Reading a nanobody interface on a KTSC domain-containing protein

The surface this nanobody covers on its target, a KTSC domain-containing protein from Flavobacteriales, is built mostly of strands, with loops at the margins. Aromatic and aliphatic side chains lie there among charged ones.

Target sequence: MEYKQEKLILNGRIKLITELTEFRMGLWIYGFGLSDAVTNEEIIPLISFFNLDKLEEVNDALKIRFRIYPDGSTYYDVVVNPFLRNFVHRYKQYHTNDFYKIFTGKEYQ

Starting nanobody: QVQLVESGGGLVQAGGSLRLSCAASGFTSGIRGMGWYRQAPGKQRELVAAIFILDIAFYADFVKGRFTISRGNAKNTVYLQMNSLSVEDTAVYYCATGVRGPGESGLNLYWGQGTQVTVSS

Modelled complex:
């Protein structure tokens, strides 16, 4: 059974998609993605090995902290503007289409 | 020292309800997720429900809306409200969490001692 949940954020305009993956008993990865709540257009793909550790709404932006498994030792912090389709990481701005590639070095399928 | 303390198990008639509680302590950083597992004799331990940040909850298919996981006012406490219990729900229920303990990095698994739930027909 696939464990997926959706939650409306940013005043109902953005959909946070979360997925629970249990890769070993009691060891969970809490994957996340973002989509437009009306059109369902993907903004950030659901990435099952990107563990969501914190999410805070600030105006029209999301401050997100996450880890990347299987390593899991480093926290990554980004500020995402899902309406402008950009994010900031380590003082650089990128388009949300590059989210997967920036953190993995690979194209998203 | 990391500790999980479970309570609320017991004997109940089929169709009845129970509320389980789990309190977690001894962590150096916040808890990212907590959940309930169960194990019937001769069976593998299986996930029942889990709750994460923003109070987003996940349930196993066999729950079918009968159980609700929730977070207490203290963020390190979770509850499992179990309604419409049947004999198939008889098991030891375990609380689990993945958090950092003192001097550790990454995900660490911690378990409670378990609480027995027995449903009579």

Every structure and binding outcome here is a prediction drawn from a computed interface, not a measurement. Residues are numbered sequentially along each chain, not by an antibody scheme. Each mutant is made from the baseline, the best design so far, and compared with it.

What would you expect from G35N + I56A? Binder Gly35 in CDR1 grazes target Trp28, while binder Ile56 in CDR2 rests on target Gln5 and Lys7.

Prediction: Weaker binding, likely. No reliable pose emerges. Crowding at 35 or lost packing at 56 could be responsible.

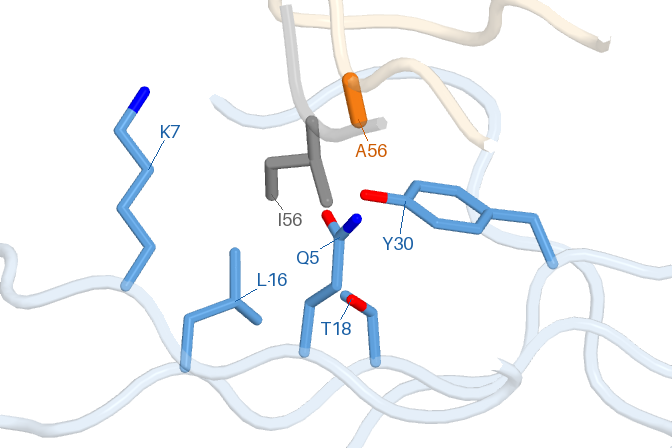
I56A near target Gln5, Lys7 and Tyr30, with the old side chain gray, the new one orange and target residues blue. Each close-up shows one of several predicted models, with close polar atoms joined by dashes; some don't hold up in repeat predictions, and the text doesn't count them.

Does the I53R mutant bind more tightly than the baseline in the model? Binder Ile53 in CDR2 lies against target Tyr30, Leu52 and Lys54, and its backbone hydrogen-bonds to that tyrosine.

Prediction: No, far less tightly. The pose is uncertain, but a positive charge probably suits neither the hydrophobic neighbors nor the lysine.

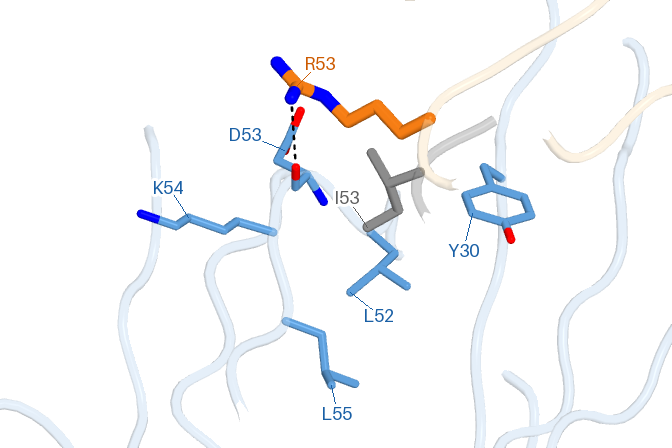
I53R beside target Tyr30, Leu52 and Lys54.

Does G35P + L54Q strengthen the modeled hold? Binder Gly35 skims target Trp28, and binder Leu54 in CDR2 leans on target Lys7.

Prediction: No, binding gets much weaker. The binder cannot be placed with confidence. Proline may distort the backbone, or glutamine may cover the lysine's carbon chain poorly.

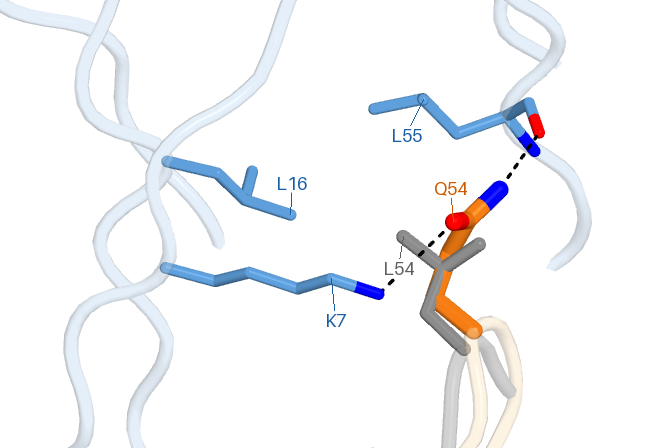
L54Q with target Lys7, Leu16 and Leu55.

Tighter or looser after R32G + G33I? In CDR1, Arg32 hydrogen-bonds to the target's Trp28 backbone, touches its Asn51 and sits near its like-charged Arg67. Binder Gly33 just reaches target Trp28.

Prediction: Far looser. With no trustworthy pose, the loss of arginine's contacts cannot be separated from the added bulk next door.

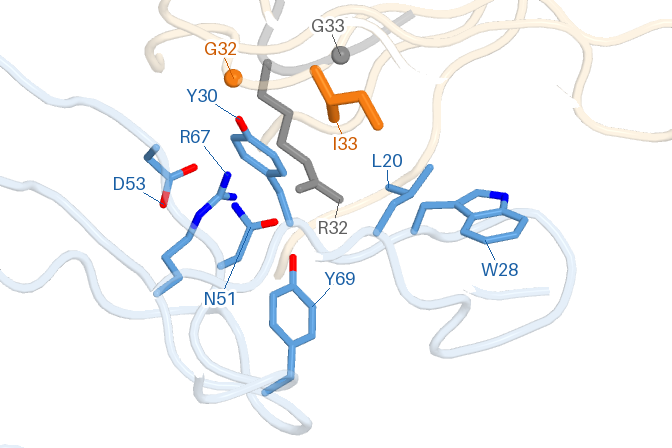
R32G + G33I near target Trp28, Asn51 and Arg67.

What should follow from R32Y + I53L? These replace the binder's arginine beside target Asn51 and Arg67 and its isoleucine on target Tyr30, Leu52 and Lys54.

Prediction: Roughly unchanged binding, so the baseline stays. The new tyrosine hydrogen-bonds to target Asn51 instead of Trp28. The leucine keeps the packing and adds target Asp53, but loses the backbone bond. Gains and losses may cancel.

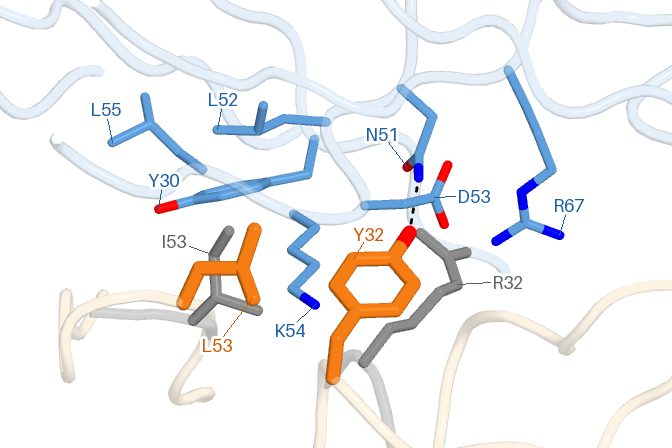
R32Y + I53L among target Tyr30, Asn51, Leu52 and Lys54.

Is F58M expected to bind more tightly than the baseline? Binder Phe58 in CDR2 nestles among target Tyr3, Lys4, Gln5, Thr18, Glu19, Leu20 and Tyr30.

Prediction: No, much less tightly. No dependable pose results. A flexible methionine probably cannot fill this broad site as a flat ring does.

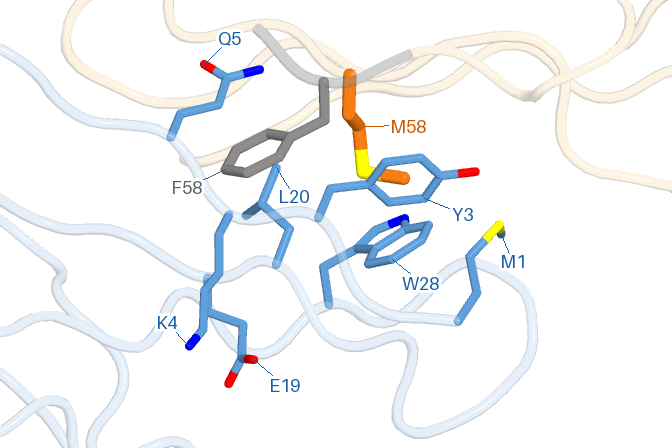
F58M with target Tyr3, Gln5, Glu19 and Leu20.

Does R100M strengthen the computed grip? Binder Arg100 in CDR3 touches target Tyr75 and lies close to target Arg67.

Prediction: Yes, it strengthens binding, and this mutant becomes the baseline. Met100 settles against target Tyr69, and binder Tyr59 gains a backbone hydrogen bond with target Glu2. Relief of charge repulsion, along with hydrophobic packing, is the likely reason.

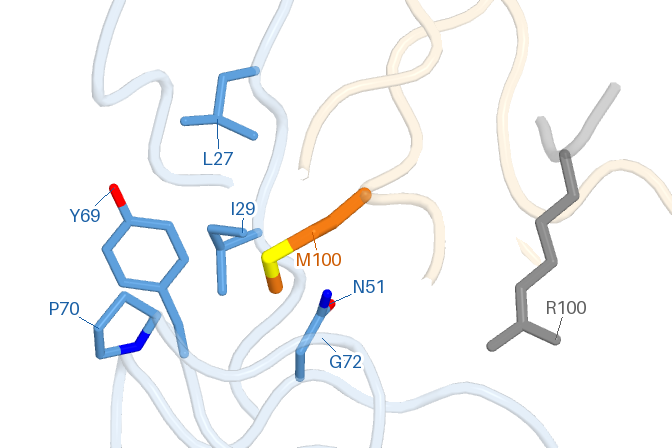
R100M near target Leu27, Ile29 and Tyr69, with the old binder laid onto the new pose.

Tighter or looser after F58M + G101W? Binder Phe58 occupies its broad site around target Tyr3 and Leu20, while Gly101 in CDR3 brushes target Arg67 and Gly72.

Prediction: Much looser. The tryptophan reaches target Ile29, Asn51, Arg67, Tyr69 and Gly72, while the methionine loses target Lys4. Since F58M fares badly alone, it plausibly outweighs those new contacts.

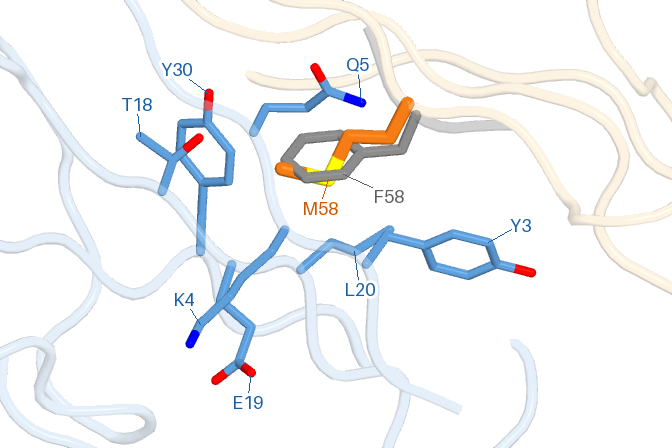
F58M amid target Tyr3, Lys4, Leu20 and Tyr30.

What would you expect of R32K + I53E? In this baseline, binder Arg32 forms a salt bridge with target Asp53, and binder Ile53 rests on target Leu52 and Lys54.

Prediction: Far weaker binding, probably. The new lysine hardly reaches the aspartate, and the glutamate loses target Leu52 despite gaining a backbone bond to target Tyr30. Either loss could matter.

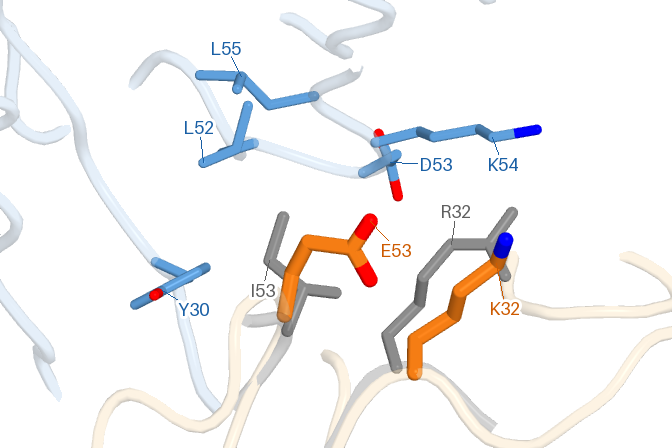
R32K + I53E beside target Tyr30, Leu52, Asp53 and Lys54.

With Met100 in place, is I53R predicted to bind more tightly than the baseline? The binder's isoleucine here covers target Leu52 and Lys54.

Prediction: No, far less tightly. The pose is again unresolved, suggesting a local mismatch that the CDR3 change does not relieve.

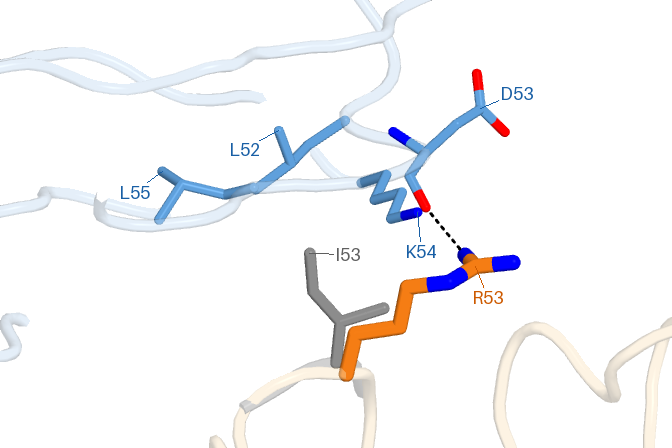
I53R near target Leu52, Asp53 and Lys54.

Does A57L strengthen the modeled hold? Binder Ala57 in CDR2 hydrogen-bonds through its backbone to target Gln5.

Prediction: No, binding weakens greatly. There is no reliable structure to inspect, but a larger side chain may keep this backbone from lying against the target.

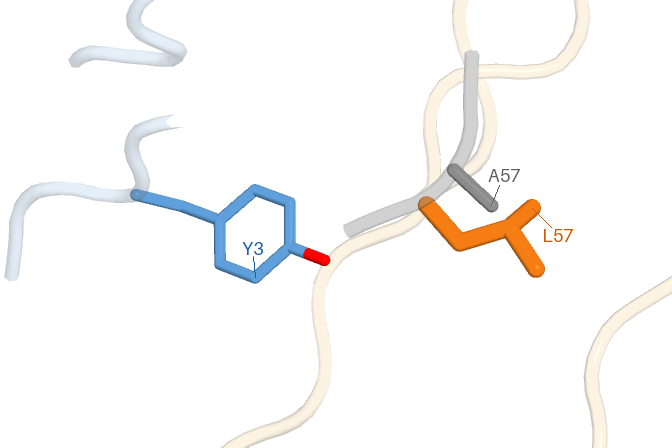
A57L with target Tyr3.

Tighter or looser after G98A + M100R? In CDR3, Gly98 grazes target Gly26 and Trp28, and binder Met100 lies on target Tyr69.

Prediction: Looser. The alanine scarcely meets target Leu27, and the restored arginine finds no steady partner. Undoing R100M probably contributes, though the alanine's share is unknown.

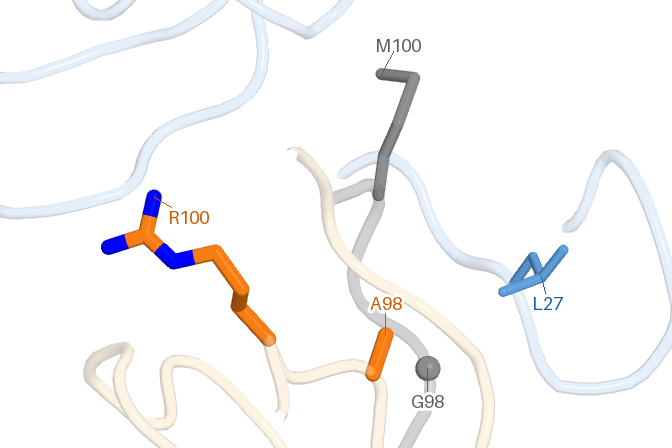
G98A + M100R near target Leu27, with the old binder laid onto the new pose.

What would you expect if I53W replaced the binder's isoleucine on target Leu52 and Lys54?

Prediction: Much weaker binding, likely. Tryptophan keeps both contacts and adds target Asp53, but binder Phe52 and Leu54 lose packing on target Leu52 and Lys7, respectively. The large ring may displace its neighbors.

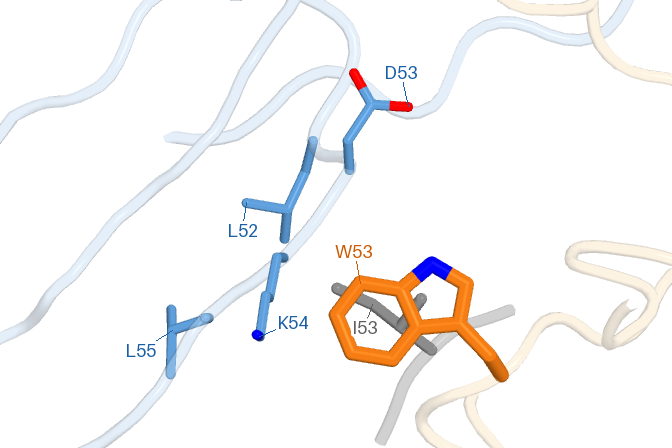
I53W beside target Leu52, Asp53 and Lys54.

Should G101H bind more tightly than the baseline? Binder Gly101 makes only glancing contact with target Arg67 and Gly72.

Prediction: No, less tightly. Histidine finds no lasting contact, and binder Tyr59 and Asp61 lose hydrogen bonds to the target's Glu2 and Met1 backbone. The ring may unsettle the fit while adding nothing.

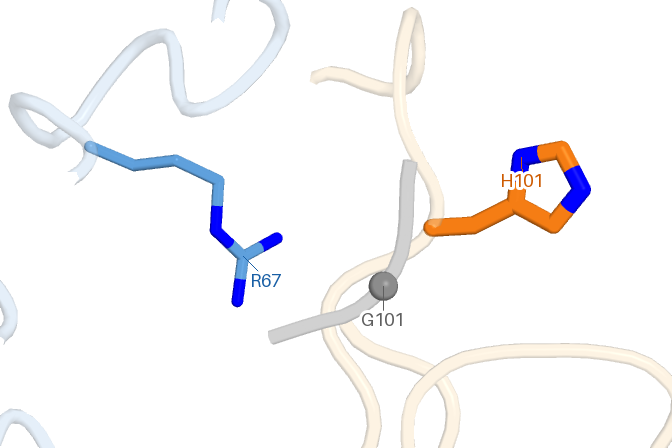
G101H with target Arg67.

Does Y59M + G98V strengthen the computed grip? Binder Tyr59 in CDR2 shares a backbone hydrogen bond with target Glu2, and binder Gly98 skims target Gly26 and Trp28.

Prediction: No, binding gets weaker. Valine presses on target Trp28, but the backbone bond disappears and binder Phe58 loses target Gln5 and Tyr30. Either mutation might cause this rearrangement.

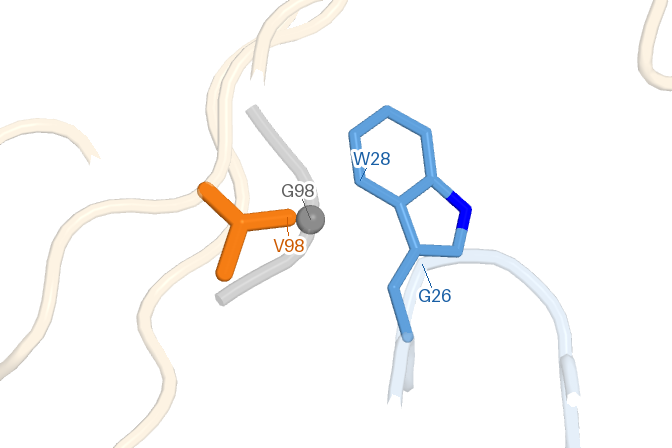
G98V near target Gly26 and Trp28.

Tighter or looser after R32G alone? Binder Arg32 lies against target Asp53 and pairs with its charge.

Prediction: Far looser. Glycine makes no steady contact and little else changes, so the lost salt bridge and packing are the likely cause.

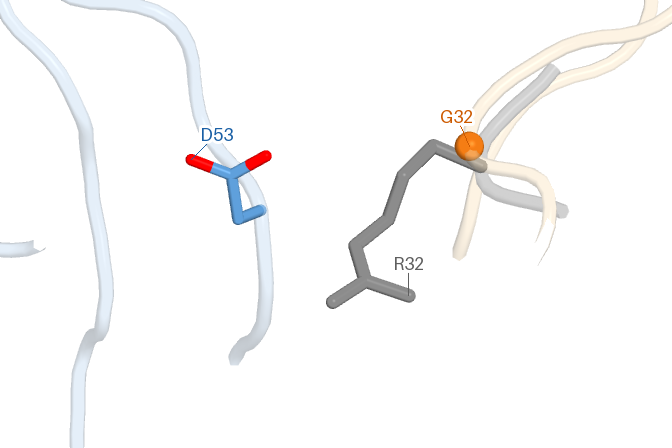
R32G with target Asp53.

What would you expect from G101R + N108K? In CDR3, Gly101 brushes target Arg67 and Gly72, while binder Asn108 has no regular target partner.

Prediction: Far stronger binding, probably, and both mutations join the baseline. The backbone of binder Arg101 hydrogen-bonds to target Arg67, while binder Lys108 only grazes target Gly26 and Leu27. The pose shifts, bringing binder Phe52 onto target Leu20 and Trp28 and breaking binder Ala57's bond to target Gln5. The gain may come from reseating CDR3 more than from direct charge pairing, and neither mutation can be credited alone.

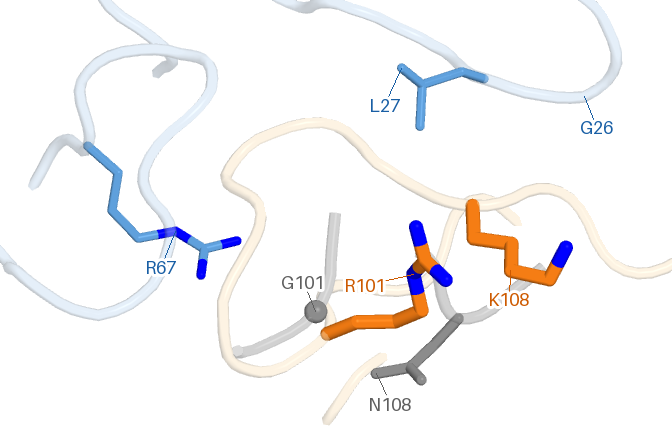
G101R + N108K near target Gly26, Leu27 and Arg67.

Is L107V predicted to bind more tightly than this baseline? Binder Leu107 in CDR3 rests on target Trp28, and their backbones share a hydrogen bond.

Prediction: No, far less tightly. Valine keeps both interactions, and only binder Met100's contact with target Tyr75 is lost. The contacts do not explain so large a drop.

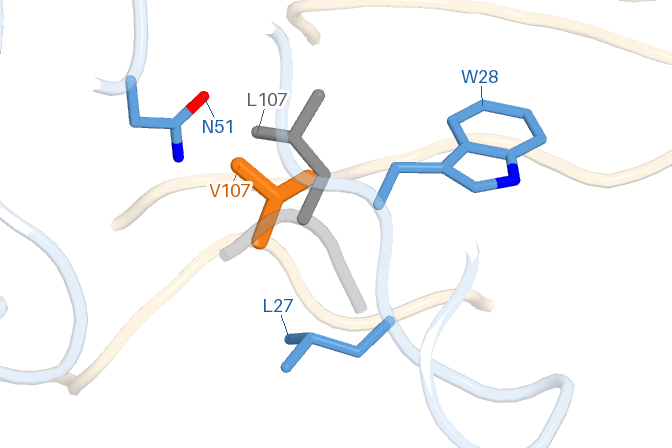
L107V beside target Leu27, Trp28 and Asn51.

Does F58R + E104K strengthen the modeled hold? Binder Phe58 sits among target Tyr3, Lys4, Leu20, Tyr30 and their neighbors, and the backbone of Glu104 in CDR3 bonds to target Arg67.

Prediction: No, binding gets much weaker. No credible pose emerges. Losing the ring probably hurts, and a lysine near target Arg67 may add repulsion.

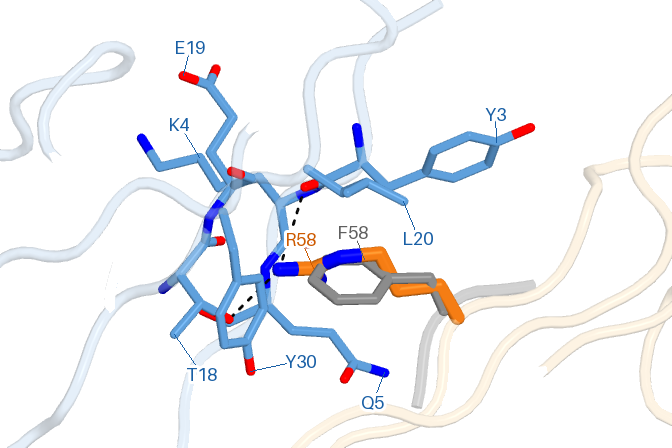
F58R amid target Tyr3, Lys4, Leu20 and Tyr30.

The best design of the series carries R100M + G101R + N108K. It is predicted to bind far better than the start, with a confidently modeled interface.

Its sequence: QVQLVESGGGLVQAGGSLRLSCAASGFTSGIRGMGWYRQAPGKQRELVAAIFILDIAFYADFVKGRFTISRGNAKNTVYLQMNSLSVEDTAVYYCATGVMRPGESGLKLYWGQGTQVTVSS

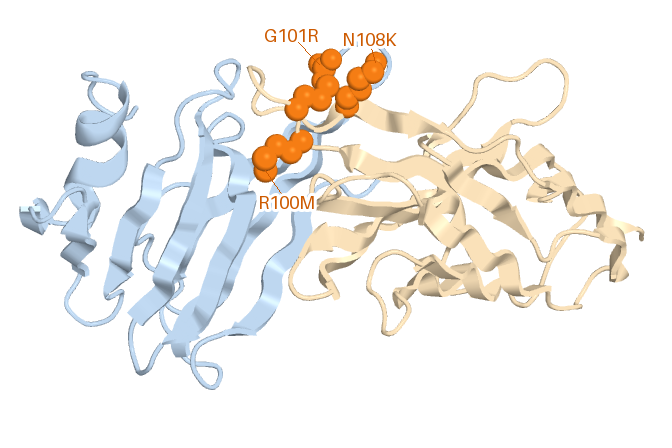
The whole final complex, target pale blue and binder pale orange, with the side chains of R100M + G101R + N108K as orange spheres.

The predictions favor a binder that lays aromatic rings on the target's strands, notably Phe58 over target Tyr3, Leu20 and Tyr30. Binder Tyr37 and Phe52 cover target Trp28, though neither is varied here. Binder position 53 suits a medium aliphatic side chain. Position 32 suits an arginine that reaches target Asp53, although tyrosine is tolerated alongside I53L in the starting design.

In CDR3, the predictions favor methionine at 100, leucine at 107, and Arg101 together with Lys108, with the loop's backbone bonding to target Gly26, Trp28, Arg67 and Gly72. They disfavor charge or great bulk at binder position 53, glycine at 32, leucine at 57, histidine at 101, valine at 107 and loss of the ring at 58. Replacing the binder's glycines at 33, 35 or 98 also looks risky, though those changes appear only in paired mutations.